# Notebook: a helical minibinder on a Fido domain-containing protein

The target is a bacterial Fido domain-containing protein, and the site poses a mixed chemical problem: a greasy patch ringed by charge, beside a loop with exposed backbone. A binder has to cover the first and satisfy the second. Structures and outcomes alike are computed by a structure prediction model; no experiment has tested any of them.

Target sequence: MTQQTDDPTGSQKKPDSLKRQLELARFDRALEVSESMASRRVLLTTTELGRLNNILTGRNEDPWRQAPVTITLPSGASETLALMSDPLVTTREKLHHATELAESGAVIDAAVDVYAGLVLAHVFEDANRRTAVLAAHYFLHRYGVPVSGIALHEIGLGDLREEGQTELLRETIRQMAKFATRQRS

Starting binder, 66 residues: SRWESIKERIYRIHKETMKEGGINDIELLDEVYNKITGEIDENSKESADEILTKAFFGLVKFFEER

Structure prediction before any mutation:
Amino acid sequence: MTQQTDDPTGSQKKPDSLKRQLELARFDRALEVSESMASRRVLLTTTELGRLNNILTGRNEDPWRQAPVTITLPSGASETLALMSDPLVTTREKLHHATELAESGAVIDAAVDVYAGLVLAHVFEDANRRTAVLAAHYFLHRYGVPVSGIALHEIGLGDLREEGQTELLRETIRQMAKFATRQRS
Amino acid sequence: SRWESIKERIYRIHKETMKEGGINDIELLDEVYNKITGEIDENSKESADEILTKAFFGLVKFFEER
């Protein structure tokens, strides 16, 4: 190896493209697992959610956040999130509340509540938004609201802390379900 | 390039949401998408997420008018 600065074009393109392909493949695999759980009515516990997060990140480690984190908001601003007292307890409470909502028939509310709750609490070291999408989709799929998890992943929402963003998510899910229902006989 | 990525994501959203009954004509889908995105100032500070949501609701309105 005589050169340290070979043509970066091919190497840099390969890693970036491969990384994006890998992330999409991991999401698709985690979605398949989540859909299987929902179809078989397997309860979405903190253990199972952590497993989904590990599939998303490709890690085989403790997925729960253990330290403060600095995030970049959609505006480009930075915010530092303090360490939560217990991310497992917080997650369990969010999943329990969403289960209560879904069992009462408020399925879209359950999906919105668990998504916003997980994203804003930032309970994982990484992949918080993608994990929140899977949790929300689990409730939609399990309780018969026909929304694609891929479509839900691709659609964006601004800063969930801003007024109206949670309602925009709710309406987006309603419209996706309406179109999917229209496609059914 | 930013717009190309957004267009690909809109295609995926449309495909996954509408499945068989959606716009299968790529030229028509591109026309609707270009109209929606062409109304957005290229110097805008809107994020990709905001543009995708706007594009999705634009497609909703298009189908409601048919």

On the target, Ile155, Leu168, Met176 and Phe179 supply most of the greasy surface. Glu154, Glu171, Arg20, Arg182 and Arg184 supply charge, and the loop from Gly156 to Gly158 offers backbone polar groups. The binder is a three-helix bundle that meets this site mainly through helices 1 and 3. The starting design is the first template; each candidate is compared with the template of the moment.

## 1. Positions 39, 49 and 52

The mutations are Glu39→Asp/Asp49→Asn/Leu52→Val. Glu39, on helix 2, has no steady target contact. On helix 3, Asp49 packs against target Gly156 and Leu157, while Leu52 only grazes Glu154, Ile155 and Gly156.

The candidate is a better predicted binder and becomes the template, carrying all three mutations. Asn49 now hydrogen-bonds through its side chain to the backbone of Gly156, and Val52 packs on Ile155. Binder Arg9 gains a bond to the backbone of Ile155, while Thr53 loses its own to Gly156. Firmer apolar contact at Ile155 may contribute, but the three mutations are not separated.

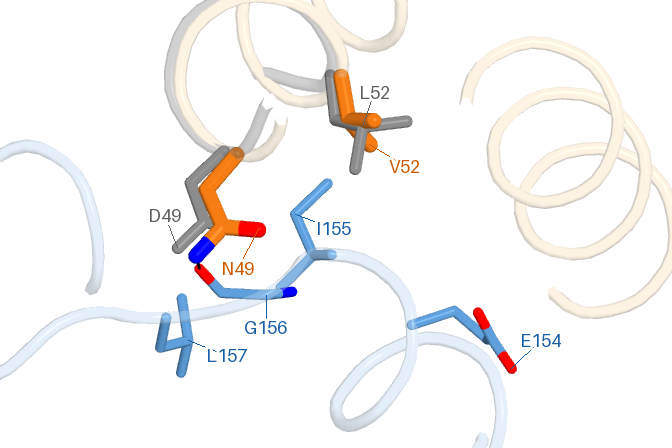
Asp49→Asn and Leu52→Val near target Glu154, Ile155, Gly156 and Leu157, with old side chains gray, new ones orange and target residues blue. Only one of the repeated predictions is pictured each time, with dashes for its possible hydrogen bonds; the description keeps to bonds found in a majority of the models.

## 2. Positions 12, 17, 53 and 60

The mutations are Arg12→Tyr/Thr17→Met/Thr53→Ile/Val60→His. On helix 1, Arg12 forms a salt bridge with target Glu154 and packs on Ile150, though it sits near the like charge of Arg20. Thr17 touches Met176, and its backbone hydrogen-bonds to Gln183. On helix 3, Thr53 packs on Leu168 and Val60 on Gln175 and Phe179.

This is a poorer predicted binder, so the template stays. The pose shifts and Tyr12 finds no steady partner, although Met17 reaches Ala151, Met176 and Phe179, Ile53 reaches Ile155 and Leu168, and His60 touches Lys178 and Phe179. Losing the charge pair with Glu154 is a plausible cost, but the group hides each mutation's share.

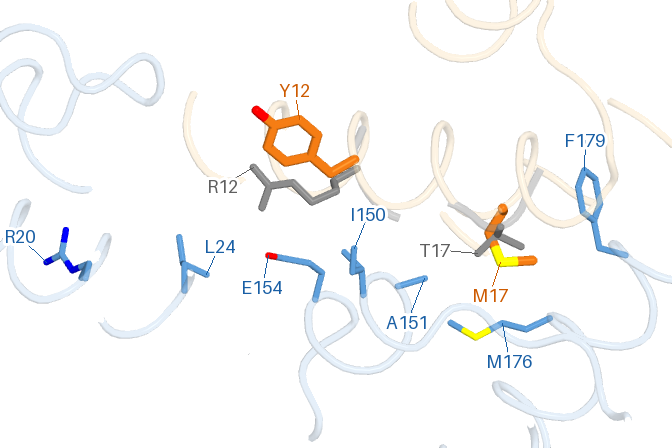
Thr17→Met and Arg12→Tyr near target Arg20, Leu24, Ile150, Ala151, Glu154, Met176 and Phe179.

## 3. Positions 9, 49 and 56

The mutations are Arg9→Pro/Asn49→Gln/Phe56→His. The side chain of Arg9, on helix 1, hydrogen-bonds to the backbone of target Glu154 and Ile155. Asn49 does the same at Gly156. Phe56, on helix 3, packs on Ile155, Thr172, Gln175 and Met176.

The candidate is far poorer by prediction, and the template is unchanged. The model cannot place it with confidence, so there are no new contacts to read. Proline generally disrupts a helix, which may be part of the trouble, but blame cannot be divided among the three.

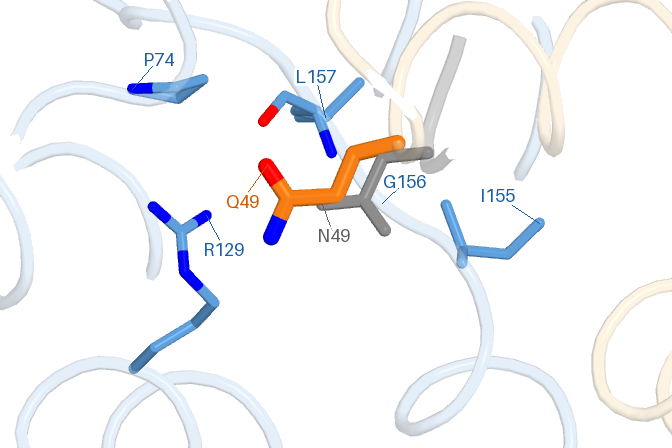
Asn49→Gln near target Pro74, Arg129, Ile155, Gly156 and Leu157.

## 4. Positions 17, 30, 49 and 58

The mutations are Thr17→Met/Asp30→Leu/Asn49→Asp/Gly58→Ala. Thr17 packs on target Met176, with its backbone bonded to Gln183, and Asn49 holds the backbone of Gly156. Asp30 on helix 2 and Gly58 on helix 3 touch nothing steadily. The change at 49 restores the starting residue.

The group is expected to help, and all four mutations enter the template. Met17 packs on Met176 and Phe179. Asp49 keeps its packing on Gly156 without the hydrogen bond, and Leu30 and Ala58 remain off the target. Elsewhere, binder Glu8 gains a salt bridge with Arg20, while Glu64 loses one with Lys178. The larger apolar side chain at 17 suits its greasy neighbours and may help, though no variant isolates it.

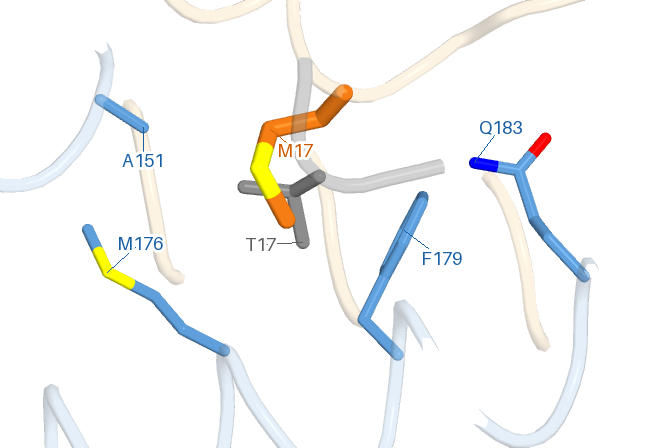
Thr17→Met near target Ala151, Met176, Phe179 and Gln183.

## 5. Position 60

The single mutation is Val60→Met, on helix 3. Val60 packs on target Gln175.

The candidate is a poorer predicted binder and the template stands. Met60 packs on Phe179 instead, exchanging one neighbour for another. The contacts alone do not explain the loss.

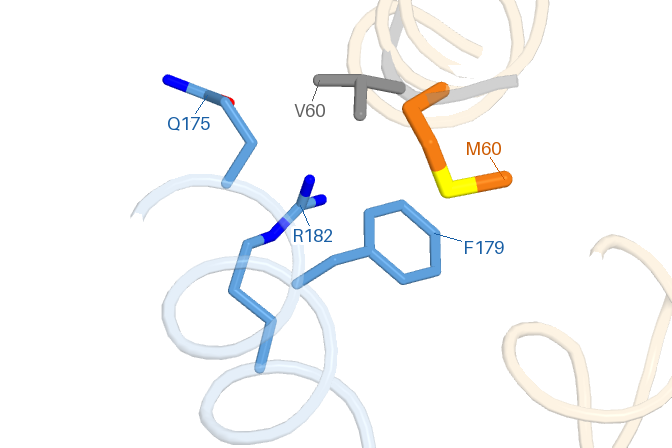
Val60→Met near target Gln175, Phe179 and Arg182.

## 6. Position 9

The single mutation is Arg9→Tyr. Arg9 uses its side chain to hydrogen-bond to the backbone of target Glu154 and Ile155.

This mutation is expected to hurt badly, and it is not kept. No trustworthy pose emerges, so Tyr9 has no contacts to report. Tyrosine lacks arginine's positive charge and its several hydrogen-bonding groups, a likely handicap beside acidic Glu154.

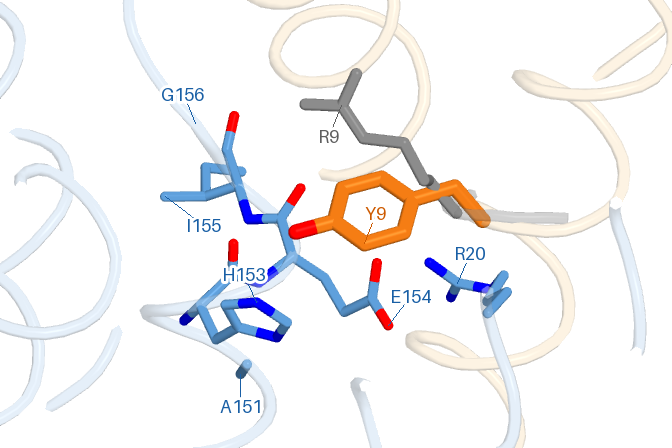
Arg9→Tyr, laid onto the earlier design's pose, near target Arg20, Ala151, His153, Glu154, Ile155 and Gly156.

## 7. Position 56

The single mutation is Phe56→Tyr, which adds one hydroxyl. Phe56 packs on target Ile155, Thr172, Gln175 and Met176.

The candidate is predicted to bind less well, so the template remains. Tyr56 keeps all four contacts and even adds a side-chain hydrogen bond to the backbone of Met176. Meanwhile, binder Met17 loses Met176, and Phe57 loses Leu168 and Glu171. A polar group in a mostly greasy setting may cost more than its new bond returns.

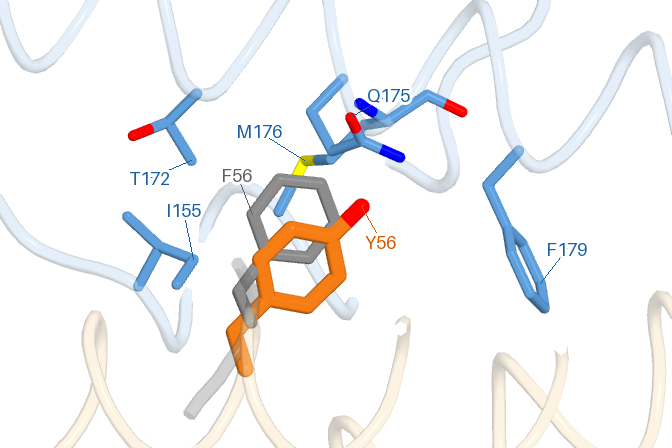
Phe56→Tyr near target Ile155, Thr172, Gln175, Met176 and Phe179.

## 8. Positions 9, 56 and 57

The mutations are Arg9→Lys/Phe56→Arg/Phe57→Glu. Arg9 bonds to the backbone of target Glu154 and Ile155. Phe56 packs on Ile155, Thr172, Gln175 and Met176, and its neighbour Phe57 on Leu168, Glu171 and Gln175.

By prediction this candidate is much poorer, and the template does not change. Again the model offers no reliable placement. Two charged side chains replacing two aromatic ones probably suit the greasy patch badly, but the effect of Lys9 cannot be separated out.

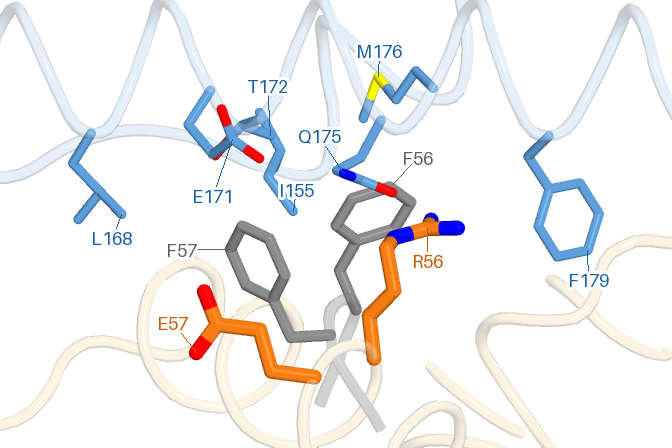
Phe56→Arg and Phe57→Glu, laid onto the earlier design's pose, near target Ile155, Leu168, Glu171, Thr172, Gln175, Met176 and Phe179.

## 9. Positions 57, 63 and 64

The mutations are Phe57→Tyr/Phe63→Ser/Glu64→Trp, all on helix 3. Phe57 packs on target Leu168, Glu171 and Gln175. Phe63 packs on Phe179, Arg182 and Gln183, and Glu64 pairs with Arg182 in a salt bridge.

Together they are expected to hurt, and none is carried forward. Tyr57 makes only marginal contact with Leu168 and Thr172, Ser63 retains Phe179 alone, and Trp64 packs on Arg182 without the charge pair. Serine's small, polar side chain offers less to Phe179, one possible cause among three.

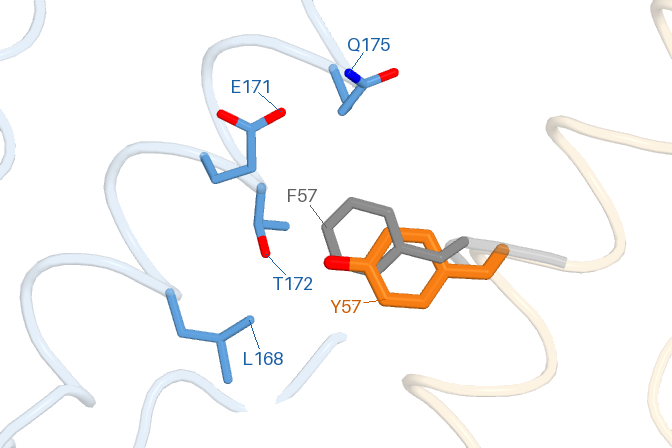
Phe57→Tyr near target Leu168, Glu171, Thr172 and Gln175.

## 10. Position 13

The single mutation is Ile13→Val, on helix 1. Ile13 packs on target Glu154 and Ile155.

The candidate is a better predicted binder, and Val13 joins the template. It touches Ala151 as well as Glu154 and Ile155. Binder Tyr11 gains Pro8, and Glu20 gains Pro146 and Val147, while Thr53, Phe56 and Phe57 each give up a contact. Valine's smaller size may ease the fit, though so many exchanges leave the cause uncertain.

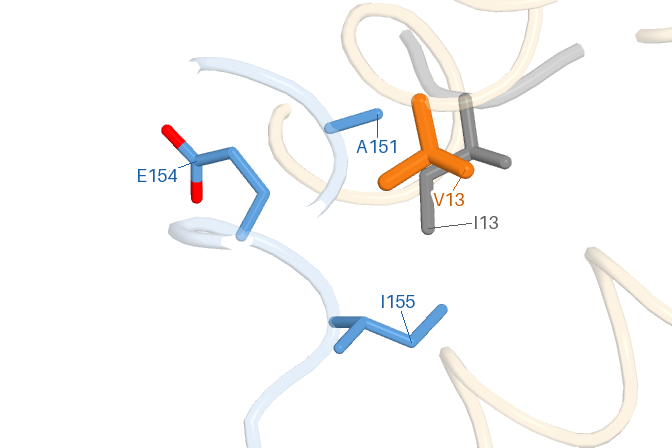
Ile13→Val near target Ala151, Glu154 and Ile155.

## 11. Positions 20, 26, 52 and 56

The mutations are Glu20→Asp/Ile26→Val/Val52→Gln/Phe56→Leu. On helix 1, Glu20 forms a salt bridge with target Arg184 and packs on Pro146, Val147 and Ala180. Ile26, on helix 2, only skims Asp6. Val52 packs on Ile155, and Phe56 on Ile155, Gln175 and Met176.

The result is a far poorer predicted binder, and the template holds. No confident arrangement is found. Polar Gln52 in place of a residue facing Ile155 is a reasonable suspect, but not an isolated one.

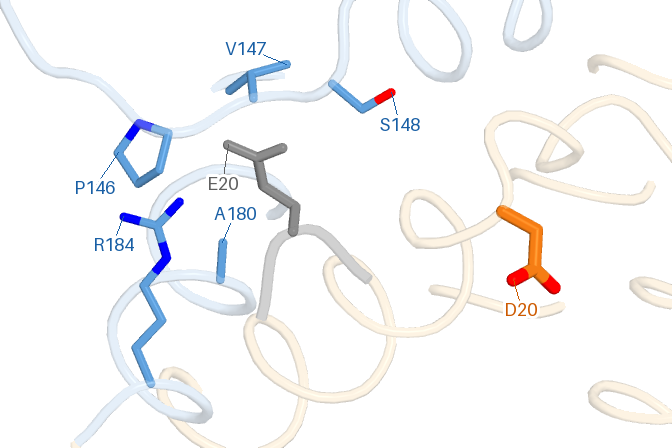
Glu20→Asp, laid onto the earlier design's pose, near target Pro146, Val147, Ser148, Ala180 and Arg184.

## 12. Positions 11, 17 and 57

The mutations are Tyr11→Arg/Met17→Phe/Phe57→Gln. Tyr11, on helix 1, packs on target Pro8 and bonds through its side chain to the backbone of Asp6. Met17 packs on Ala151, Met176 and Phe179, and Phe57 on Leu168, Thr172 and Gln175.

The prediction is essentially level with the template, which is retained. The pose shifts: Arg11 has no steady contact, Phe17 keeps Met176 and Phe179, and Gln57 hydrogen-bonds to Gln175. Binder Asp49 also gains a side-chain bond to the backbone of Gly158. New polar contacts may offset lost packing.

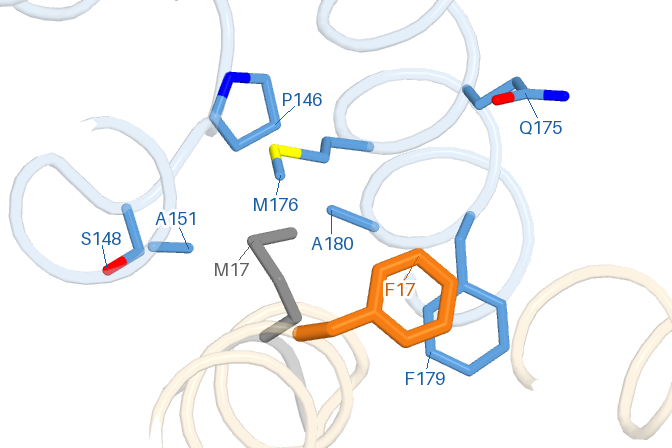
Met17→Phe near target Pro146, Ser148, Ala151, Gln175, Met176, Phe179 and Ala180.

## 13. Positions 13, 21, 33 and 52

The mutations are Val13→Ile/Gly21→Ala/Tyr33→Phe/Val52→Leu. Val13 packs on target Ala151, Glu154 and Ile155, and Val52 on Ile155. Gly21, on helix 1, shares a backbone-to-backbone hydrogen bond with Arg184. Tyr33, on helix 2, packs on Pro8.

Predicted binding barely moves, and the template is kept. Ile13 and Leu52 hold the same neighbours as before, Ala21 packs on Phe179 and Gln183, and Phe33 loses steady contact. Positions 13 and 52 stay apolar, which may explain the small net effect.

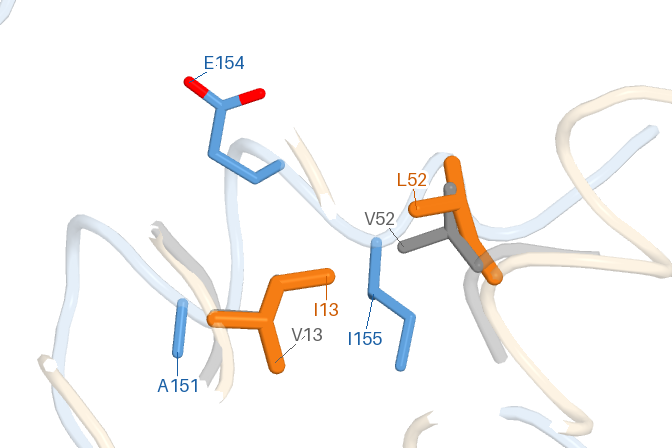
Val13→Ile and Val52→Leu near target Ala151, Glu154 and Ile155.

## 14. Positions 30, 33, 56 and 64

The mutations are Leu30→Asp/Tyr33→Phe/Phe56→Tyr/Glu64→Asp. Leu30 touches nothing steadily, and Tyr33 packs on target Pro8. Phe56 packs on Ile155, Gln175 and Met176, while Glu64 scarcely meets Arg182.

This candidate is expected to be much worse, so the template is unaltered. The pose shifts; Tyr56 keeps only Ile155 and Met176, although Asp64 gains a salt bridge with Arg182. Binder Tyr11, Val13 and Met17 each lose a contact. The added polarity at 56 agrees with the loss seen for that mutation alone, but need not account for all of this one.

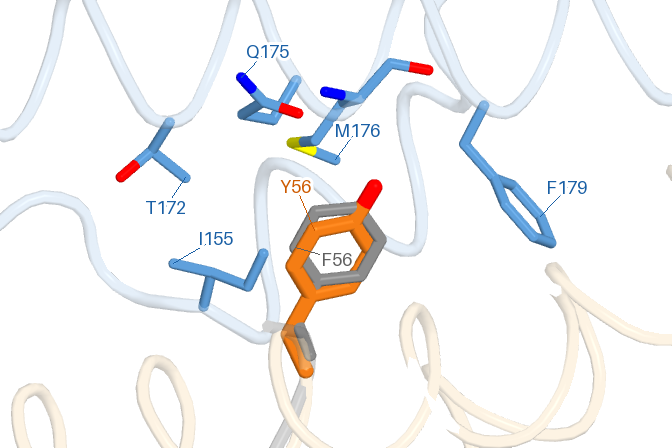
Phe56→Tyr near target Ile155, Thr172, Gln175, Met176 and Phe179.

## 15. Positions 23, 56 and 63

The mutations are Ile23→Arg/Phe56→His/Phe63→Val. Ile23, in the loop after helix 1, packs on target Gln183. Phe56 packs on Ile155, Gln175 and Met176, and Phe63 on Phe179 and Gln183.

The candidate is a far poorer predicted binder, and the template stays in place. Arg23 hydrogen-bonds to Gln183, His56 retains Ile155 and Met176, and Val63 retains Phe179. Histidine is more polar than phenylalanine, a likely drawback at 56, though the three changes are inseparable.

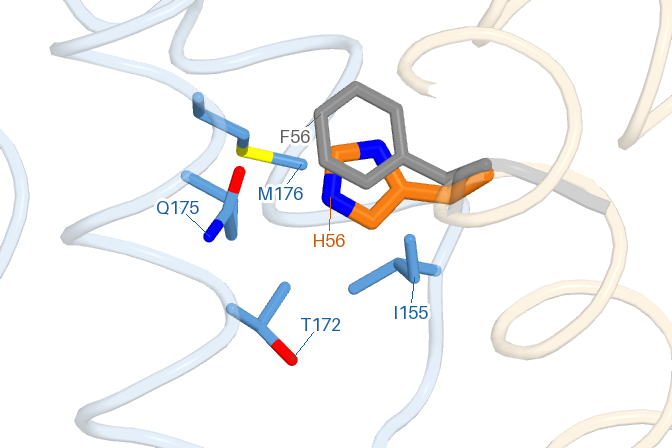
Phe56→His near target Ile155, Thr172, Gln175 and Met176.

## 16. Position 57

The single mutation is Phe57→Leu. Phe57 packs on target Leu168, Thr172 and Gln175.

The mutation is expected to hurt, and Phe57 stays. Leu57 keeps only Gln175, and binder Tyr11 and Tyr33 both lose Pro8. Leucine's smaller, non-aromatic side chain probably covers less of the patch.

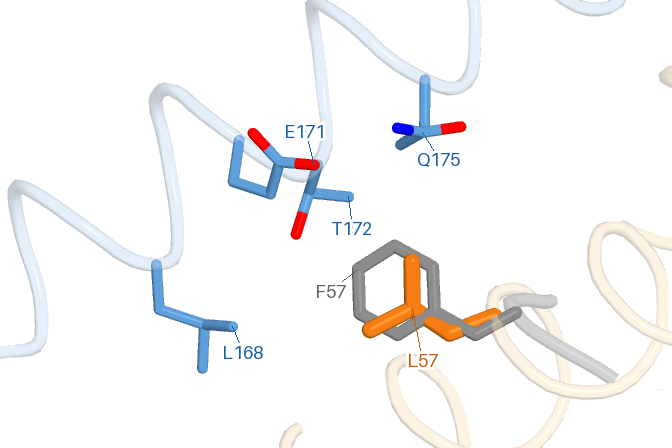
Phe57→Leu near target Leu168, Glu171, Thr172 and Gln175.

## The overall best and what the site wants

The overall best is the candidate that introduces Val13. It is a far better predicted binder than the starting design, from which it differs by Ile13→Val/Thr17→Met/Asp30→Leu/Glu39→Asp/Leu52→Val/Gly58→Ala; position 49 is Asp again.

Final binder sequence: SRWESIKERIYRVHKEMMKEGGINDIELLLEVYNKITGDIDENSKESADEIVTKAFFALVKFFEER

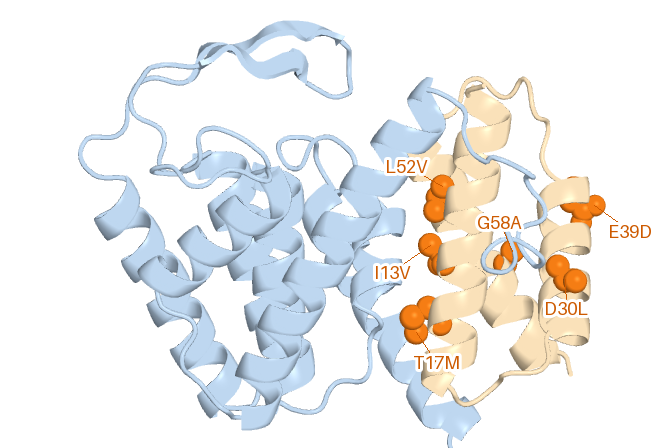
The whole final complex, with the target pale blue, the binder pale orange and the side chains that differ from the start shown as orange spheres.

The predictions favor a binder with an apolar core and a charged, hydrogen-bonding rim. Position 56 wants phenylalanine against target Ile155, Gln175 and Met176: tyrosine alone is worse, and histidine, arginine and leucine appear only in groups that do much worse. Position 57 also favors phenylalanine over leucine, though glutamine is tolerated in one group. Valine is preferred to methionine at 60, and phenylalanine at 63 is the safer choice, since serine and valine occur only in losing groups.

On helix 1, Arg9 is the clearest polar requirement: tyrosine alone is very damaging, and proline and lysine fare no better in company. Arg12 and Glu20 offer charge pairs to target Glu154 and Arg184; both are worth keeping, although their replacements were never tested alone. Position 13 suits a branched apolar residue, with valine ahead of isoleucine when tested singly. Methionine serves well at 17, where phenylalanine is tolerated in one group.

Near the loop, small apolar side chains at 52 suit Ile155, and either aspartate or asparagine can work at 49. What to avoid is polarity or charge in the greasy center, and the loss of Arg9 at its edge.